# A nanobody interface with a GntR family regulator

The starting design is a nanobody modelled against a GntR family transcriptional regulator from Traorella. Every structure and outcome here is computed, and no binding has been measured.

Target sequence: MFVIQTKDDTPVYIQLQHQVLDYIALGILRKDDQLPSVRTLSKELGINPNTVAKAYSNLEMQGYVYTVPAKGVFVKSENVTDLVYEHKLEELKTKMADCKNVGIKKEKILEVVNKVYKEDDGYAKG

Starting design: QVQLQESGGGLVQAGSSLRLACAATGSDFKFYRMGWYRQAPGKQRGMVAIIFPNDITNYADSVKGRFTISRDNAKNTVYLQMNSLKPEDTATYYCHAKLVARPPRSGENDRYWGQGTQVTVSS

A model of the two together, with the target as the first chain:
Amino acid sequence: MFVIQTKDDTPVYIQLQHQVLDYIALGILRKDDQLPSVRTLSKELGINPNTVAKAYSNLEMQGYVYTVPAKGVFVKSENVTDLVYEHKLEELKTKMADCKNVGIKKEKILEVVNKVYKEDDGYAKG
Amino acid sequence: QVQLQESGGGLVQAGSSLRLACAATGSDFKFYRMGWYRQAPGKQRGMVAIIFPNDITNYADSVKGRFTISRDNAKNTVYLQMNSLKPEDTATYYCHAKLVARPPRSGENDRYWGQGTQVTVSS
Repeated sequence: MFVIQTKDDTPVYIQLQHQVLDYIALGILRKDDQLPSVRTLSKELGINPNTVAKAYSNLEMQGYVYTVPAKGVFVKSENVTDLVYEHKLEELKTKMADCKNVGIKKEKILEVVNKVYKEDDGYAKG
Repeated sequence: QVQLQESGGGLVQAGSSLRLACAATGSDFKFYRMGWYRQAPGKQRGMVAIIFPNDITNYADSVKGRFTISRDNAKNTVYLQMNSLKPEDTATYYCHAKLVARPPRSGENDRYWGQGTQVTVSS
């Protein structure tokens, strides 16, 4: 099940790709599971079929899914969870390097890490 | 809408075991990170254990090796097995659900709390 946030400035096809990756990482989509068809998903979300097709094509090019002609799009059979984990850590590394390049100190980065993980600790977030 | 109902609390002696259960009603339990939090009188509510949809877990240091969190997605239930209980484990234990696999829909909450169950461990 997918959700599009129209107030998010992230392109819709990227939102879909992120949700597929998160479903794989969390074991909600497992190896060889079939994704909804382009037609079905575009109708459910009220979006252009080409947007769904672009998201699926990008996921296939990146090695997360595969297409079986006349059957559909499926989650890749091996190592897909590790690929998602590696992808997320590489995005983090890129953002940290960007911060470092404008002079943000390591200690400030560690404060942000602590804040993000502290969100799990208590009611104060409530 | 998700509703969480805890059970299994009580008064026990130190060294005893208890098993808490939290039954979730509503949609899409498999998209939620589940957790147990506890609050002793005069203290802030703190994380005890969390479990992700893929069964990855995290524990507070004070309970590692003694407590085990688990989930049964077919029954929409999360459990906390508490072994070797100590007086310092005395608290109200709250079940928590956080939507993690997708963004919330319009008007949907991404977080829910149970009403709590009391665990009292006597010396």

Numbering is sequential along each chain, not by an antibody scheme. Residues belong to the binder unless marked as the target's.

The binding loops, CDR1 to CDR3, gather around target Tyr23, Leu26 and Ile28, with CDR3 extending to target Val3, Gln5 and Gln19. Arg33 and the framework residues Tyr37 and Met47 hold the target's C-terminal tail around its Asp120.

## The target's termini and Leu26

The first mutant changes arginine 105, which rests against target Val3, to lysine. Computed against the starting design, the outcome is flat for binding, so the start remains the incumbent. Lys105 only grazes target Val3 and some framework contacts with the tail disappear, apparently at little cost.

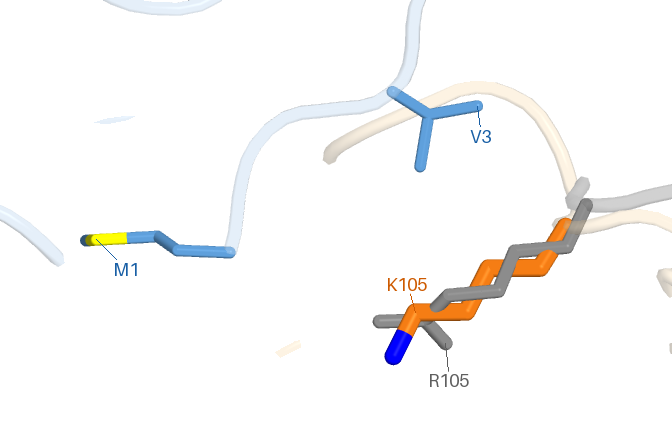
Arginine 105 to lysine near target Met1 and Val3, with the old side chain gray, the new one orange and target residues blue. These views use one predicted model apiece and draw its polar contacts as dashes; the text goes by what most predictions agree on, which may be fewer bonds.

Arginine 33 to tyrosine replaces the CDR1 residue that forms a salt bridge with target Asp120. The prediction is that this mutant probably binds far less strongly. It cannot be placed reliably on the target, plausibly because a neutral ring cannot supply the charge pairing.

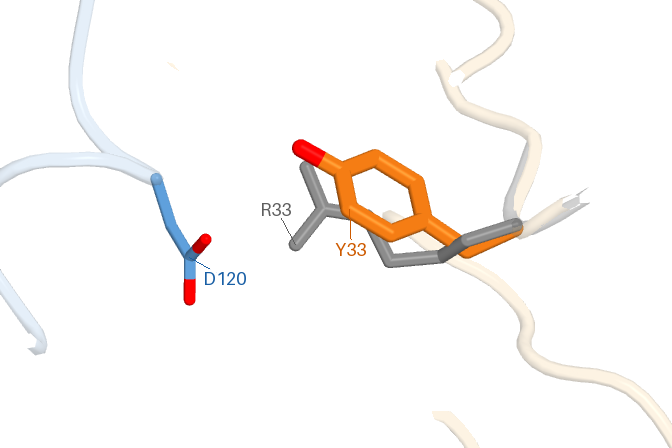
Arginine 33 to tyrosine, overlaid on the earlier pose beside target Asp120.

Valine 100 to tyrosine enlarges a CDR3 residue that just brushes target Leu26. In the model, this appears to compromise binding. Tyr100 does press against that leucine, but Tyr37 and Met47 lose their hydrogen bonds to the tail, suggesting that the bulky ring disturbs the fit elsewhere.

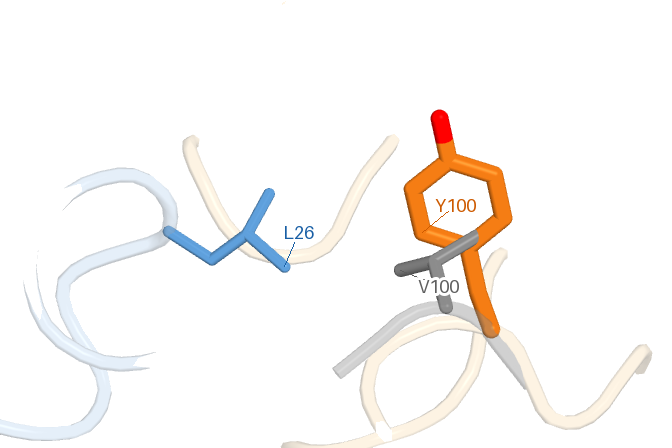
Valine 100 to tyrosine beside target Leu26.

Arginine 33 to proline again replaces the partner of target Asp120. The predicted interaction suffers greatly, and no dependable pose emerges. Proline may also strain the backbone, but lost charge is the simplest explanation for both results at this position.

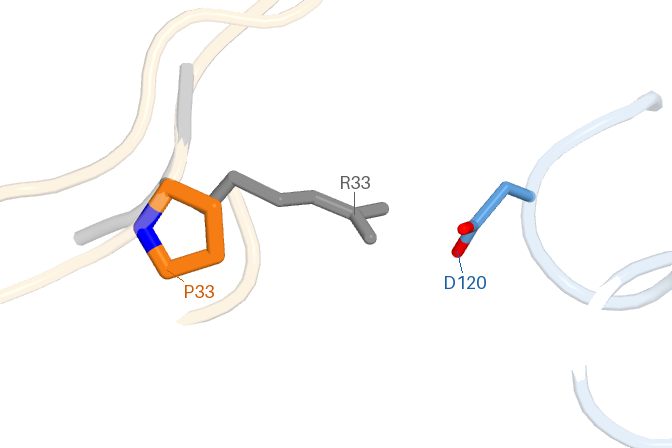
Arginine 33 to proline, overlaid on the earlier pose beside target Asp120.

## CDR3 and the target's tail

Aspartate 110 to tyrosine alters a residue with no persistent target contact. The mutant is expected to gain affinity and becomes the incumbent. Tyr110 makes no lasting contact either. Elsewhere, Gln44 meets target Tyr123, while Arg102 leaves target Val3 and Pro103 leaves target Gln19. These contacts do not clearly explain the gain.

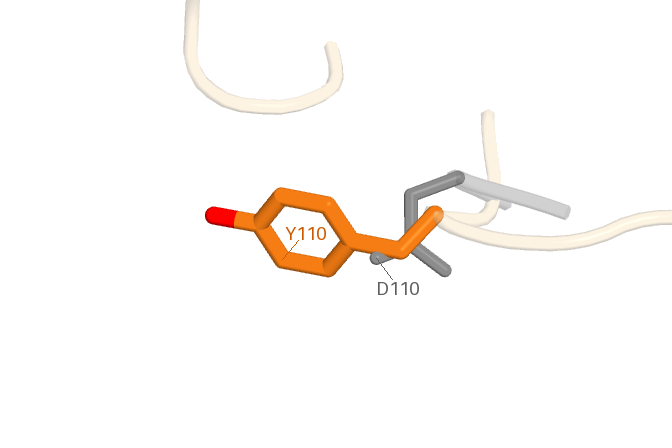
Aspartate 110 to tyrosine, with no target residue near enough to draw.

The next mutant pairs proline 104 to lysine with arginine 111 to methionine, at residues that skim target Val3 and Asp120, respectively. As modelled, it binds the target far worse. Neither new residue holds a contact, Gln44 and Val100 lose their packing, and Asn54 loses a hydrogen bond to target Tyr85. The two effects cannot be separated.

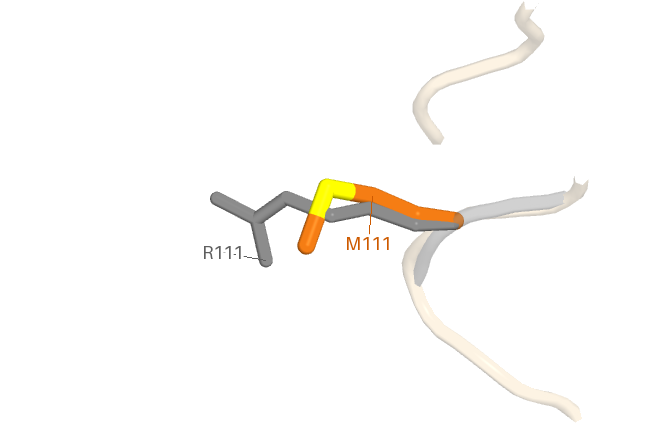
Arginine 111 to methionine, with the old binder overlaid on the new pose and no target residue within drawing range.

Aspartate 55 to glutamate, valine 100 to isoleucine and arginine 111 to methionine come together. Asp55 has no stable contact, Val100 lies against target Leu26, and Arg111 grazes target Asp120. Computed against the incumbent, the outcome is positive for binding, and all three are carried forward. Met111 and His96 now pack against target Tyr123, Ile100 stays on target Leu26, and Glu55 remains free. Nonpolar packing around the tyrosine may help, although no replacement is isolated.

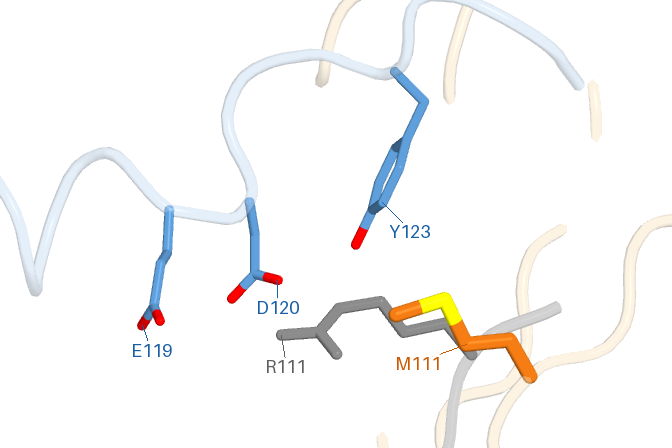
Arginine 111 to methionine among target Glu119, Asp120 and Tyr123.

## The loops over the target's N-terminal region

Phenylalanine 31 to tyrosine accompanies proline 103 to alanine. Phe31 touches target Met1, Tyr23 and Ile28, and Pro103 touches target Val3 and Gln5. By prediction, this mutant probably binds much less strongly. It adopts a different pose, with hydrogen bonds from Tyr31 to target Asp33 and between the backbones of Ala103 and target Gln34. These seem a poor exchange for the original packing.

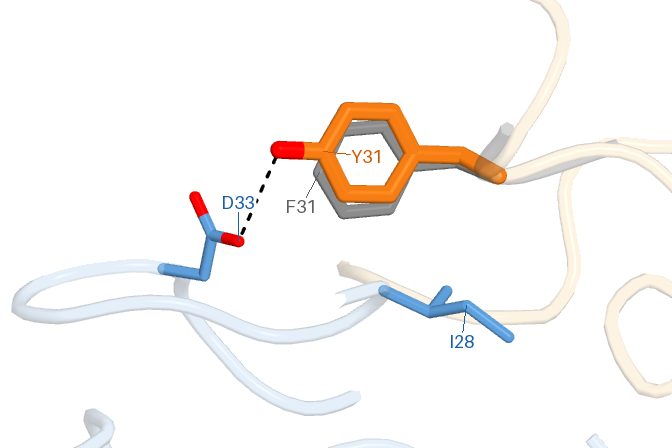
Phenylalanine 31 to tyrosine near target Ile28 and Asp33, with the old binder overlaid on the new pose.

Another mutant combines proline 103 to serine, arginine 105 to proline and methionine 111 to arginine. Pro103 sits on target Val3 and Gln5, Arg105 on target Val3, and Met111 on target Tyr123. In the calculation, the combination appears to compromise binding severely. The pose shifts: Ser103 hydrogen-bonds to target Gln5 and Asp8, Pro105 meets target Gln5, and Arg111 hydrogen-bonds to target Tyr123. Lys98 loses its salt bridge to target Asp120, which may outweigh the new bonds.

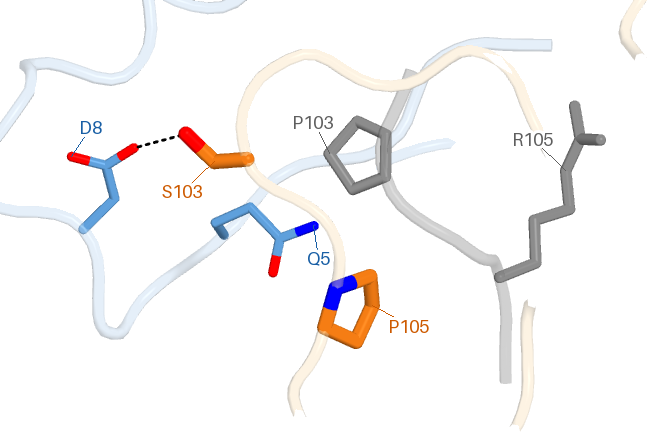
Proline 103 to serine and arginine 105 to proline near target Gln5 and Asp8, with the old binder overlaid on the new pose.

Phenylalanine 52 to arginine and proline 104 to lysine replace a ring resting on target Leu26 and a residue grazing target Val3. The predicted interaction benefits, and this mutant becomes the incumbent. Both new side chains only brush those partners, but Lys98 gains a salt bridge to target Glu119 and Pro103 regains target Gln19. Added positive charge may suit the acidic tail. Lys104 and Met111, unfavorable together earlier, now coexist, so their effect seems to depend on context.

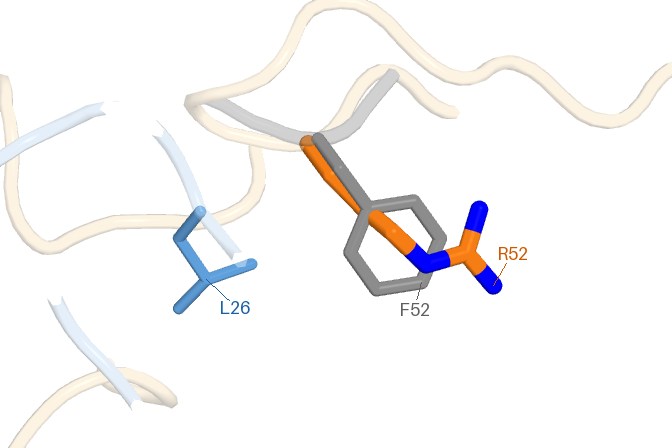
Phenylalanine 52 to arginine beside target Leu26.

## Phe31 and the target's nonpolar surfaces

Phenylalanine 31 to valine, arginine 52 to glycine and histidine 96 to arginine are combined. Phe31 covers target Met1, Tyr23 and Ile28, Arg52 skims target Leu26, and His96 lies against target Tyr123. The mutant is expected to lose much of its affinity. No reliable pose is found, so lost ring packing at 31 or 96 is only a possible cause.

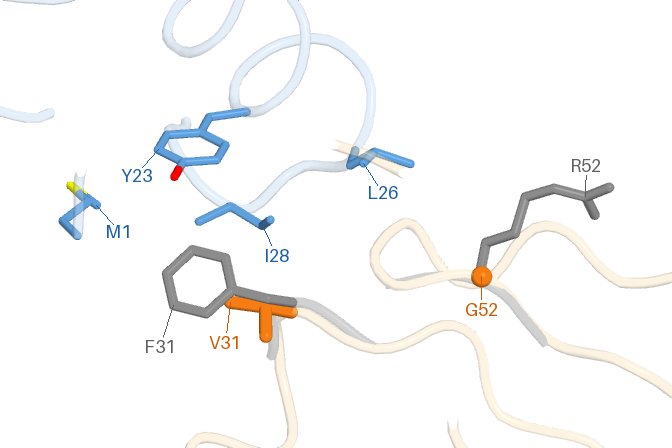
Phenylalanine 31 to valine and arginine 52 to glycine, overlaid on the earlier pose near target Met1, Tyr23, Leu26 and Ile28.

Phenylalanine 31 to tyrosine and proline 103 to alanine recur on the present incumbent, where Phe31 has the same partners and Pro103 touches target Val3, Gln5 and Gln19. As modelled, the mutant binds far worse. Tyr31 keeps the packing and adds a hydrogen bond to the backbone of target Met1, whereas Ala103 disengages and Lys98 loses target Glu119. This points toward the missing proline without clearing the tyrosine.

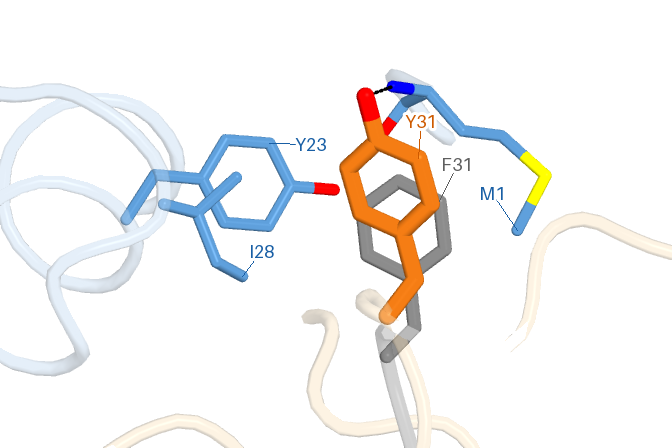
Phenylalanine 31 to tyrosine among target Met1, Tyr23 and Ile28.

Lysine 30 to phenylalanine joins phenylalanine 31 to valine and lysine 104 to phenylalanine. Lys30 shares target Ile28 with Phe31, and Lys104 grazes target Val3. Computed against the incumbent, the outcome is negative for binding. The new phenylalanines reproduce the old contacts, but Val31 scarcely reaches target Tyr23 and Ile28, and Lys98 again loses target Glu119. Valine is probably too small for this patch.

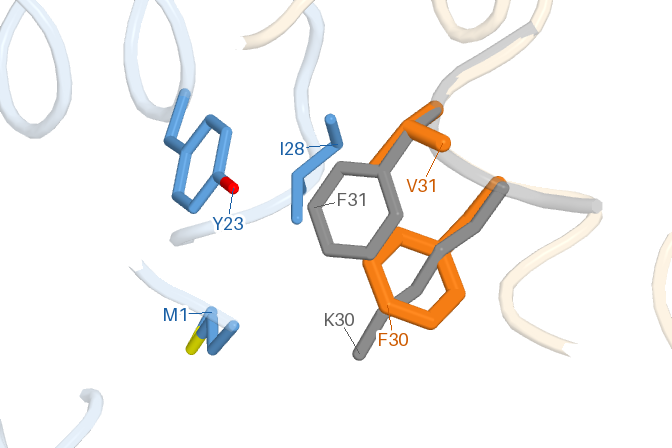
Phenylalanine 31 to valine and lysine 30 to phenylalanine near target Met1, Tyr23 and Ile28.

## CDR2 and the middle of CDR3

Asparagine 54 to glutamine is paired with proline 103 to threonine. Asn54 hydrogen-bonds to the backbone of target Ala25 and Leu26, while Pro103 rests on target Val3, Gln5 and Gln19. The predicted interaction suffers greatly, leaving no trustworthy pose. Glutamine may be too long for the bonding geometry, or CDR3 may need proline's rigidity.

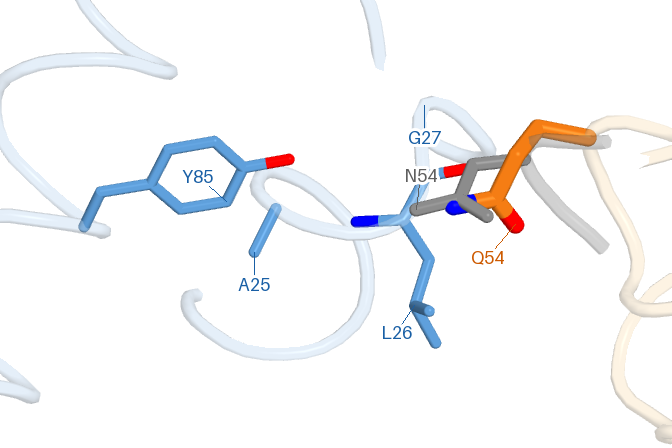
Asparagine 54 to glutamine near target Ala25, Leu26, Gly27 and Tyr85.

Proline 53 to tryptophan, isoleucine 56 to aspartate and arginine 102 to tyrosine follow. Pro53 contacts target Leu26 and Ile28, Ile56 brushes target Tyr85, and Arg102 lies on target Val3 and Tyr23. A large loss of affinity is expected. The mutant cannot be placed with confidence, and crowding by the new rings is one possible reason.

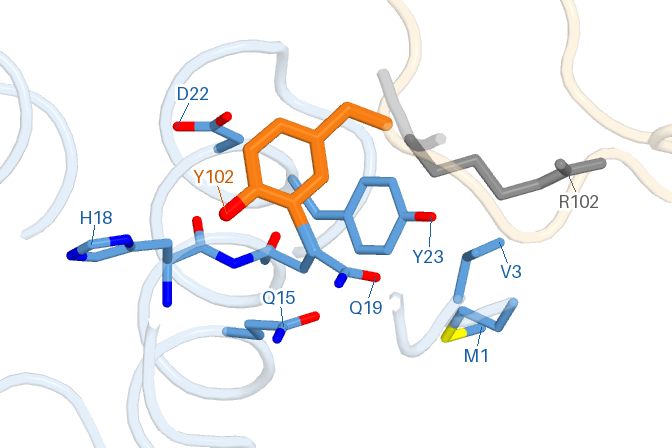
Arginine 102 to tyrosine, with target residues including Val3, Gln19, Asp22 and Tyr23.

Glutamate 55 to aspartate and arginine 105 to proline alter a residue without lasting contact and one touching target Val3. As modelled, this mutant binds the target worse. Pro105 keeps that contact and Arg102 gains a hydrogen bond to the backbone of target Met1, so the contacts do not explain the decline.

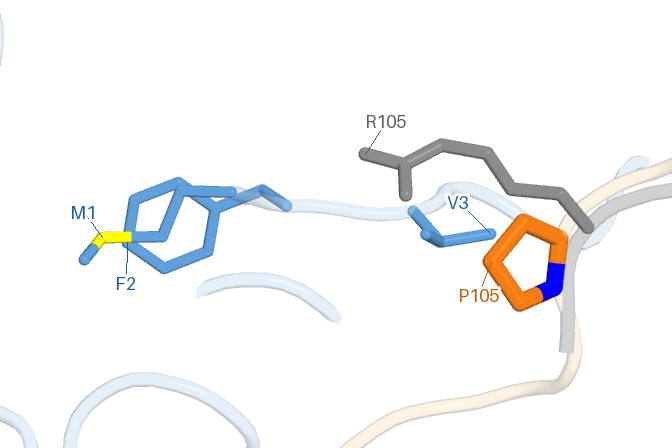
Arginine 105 to proline near target Met1, Phe2 and Val3.

## The whole interface

The best design carries phenylalanine 52 to arginine, aspartate 55 to glutamate, valine 100 to isoleucine, proline 104 to lysine, aspartate 110 to tyrosine and arginine 111 to methionine. It is predicted to bind far better than the start, with a confidently modelled interface.

Final design: QVQLQESGGGLVQAGSSLRLACAATGSDFKFYRMGWYRQAPGKQRGMVAIIRPNEITNYADSVKGRFTISRDNAKNTVYLQMNSLKPEDTATYYCHAKLIARPKRSGENYMYWGQGTQVTVSS

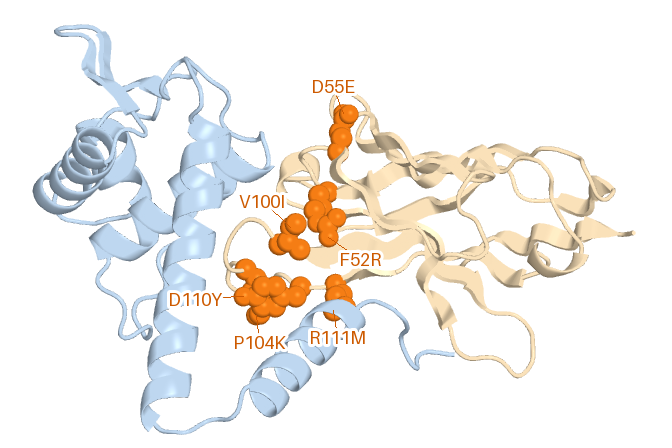
The final complex, with the target pale blue, the binder pale orange and side chains that differ from the start as orange spheres.

The predictions favor a binder that holds two regions at once. The target's N-terminal region calls for nonpolar packing: Phe31 over target Met1, Tyr23 and Ile28, compact Pro53 and Ile100 on target Leu26, and Pro103 on target Val3, Gln5 and Gln19. The short amide of Asn54 adds hydrogen bonding to the target backbone. At the tail, the models favor positive Arg33 and Lys98 against target Asp120, with Lys98 also reaching target Glu119, while Tyr37, His96, Met111 and Trp113 surround target Tyr123.

Single replacements argue against removing the charge at 33 or placing a bulky ring at 100. Combined replacements argue, less directly, against changing Phe31 or Pro103 and against trading established packing and salt bridges for new hydrogen bonds.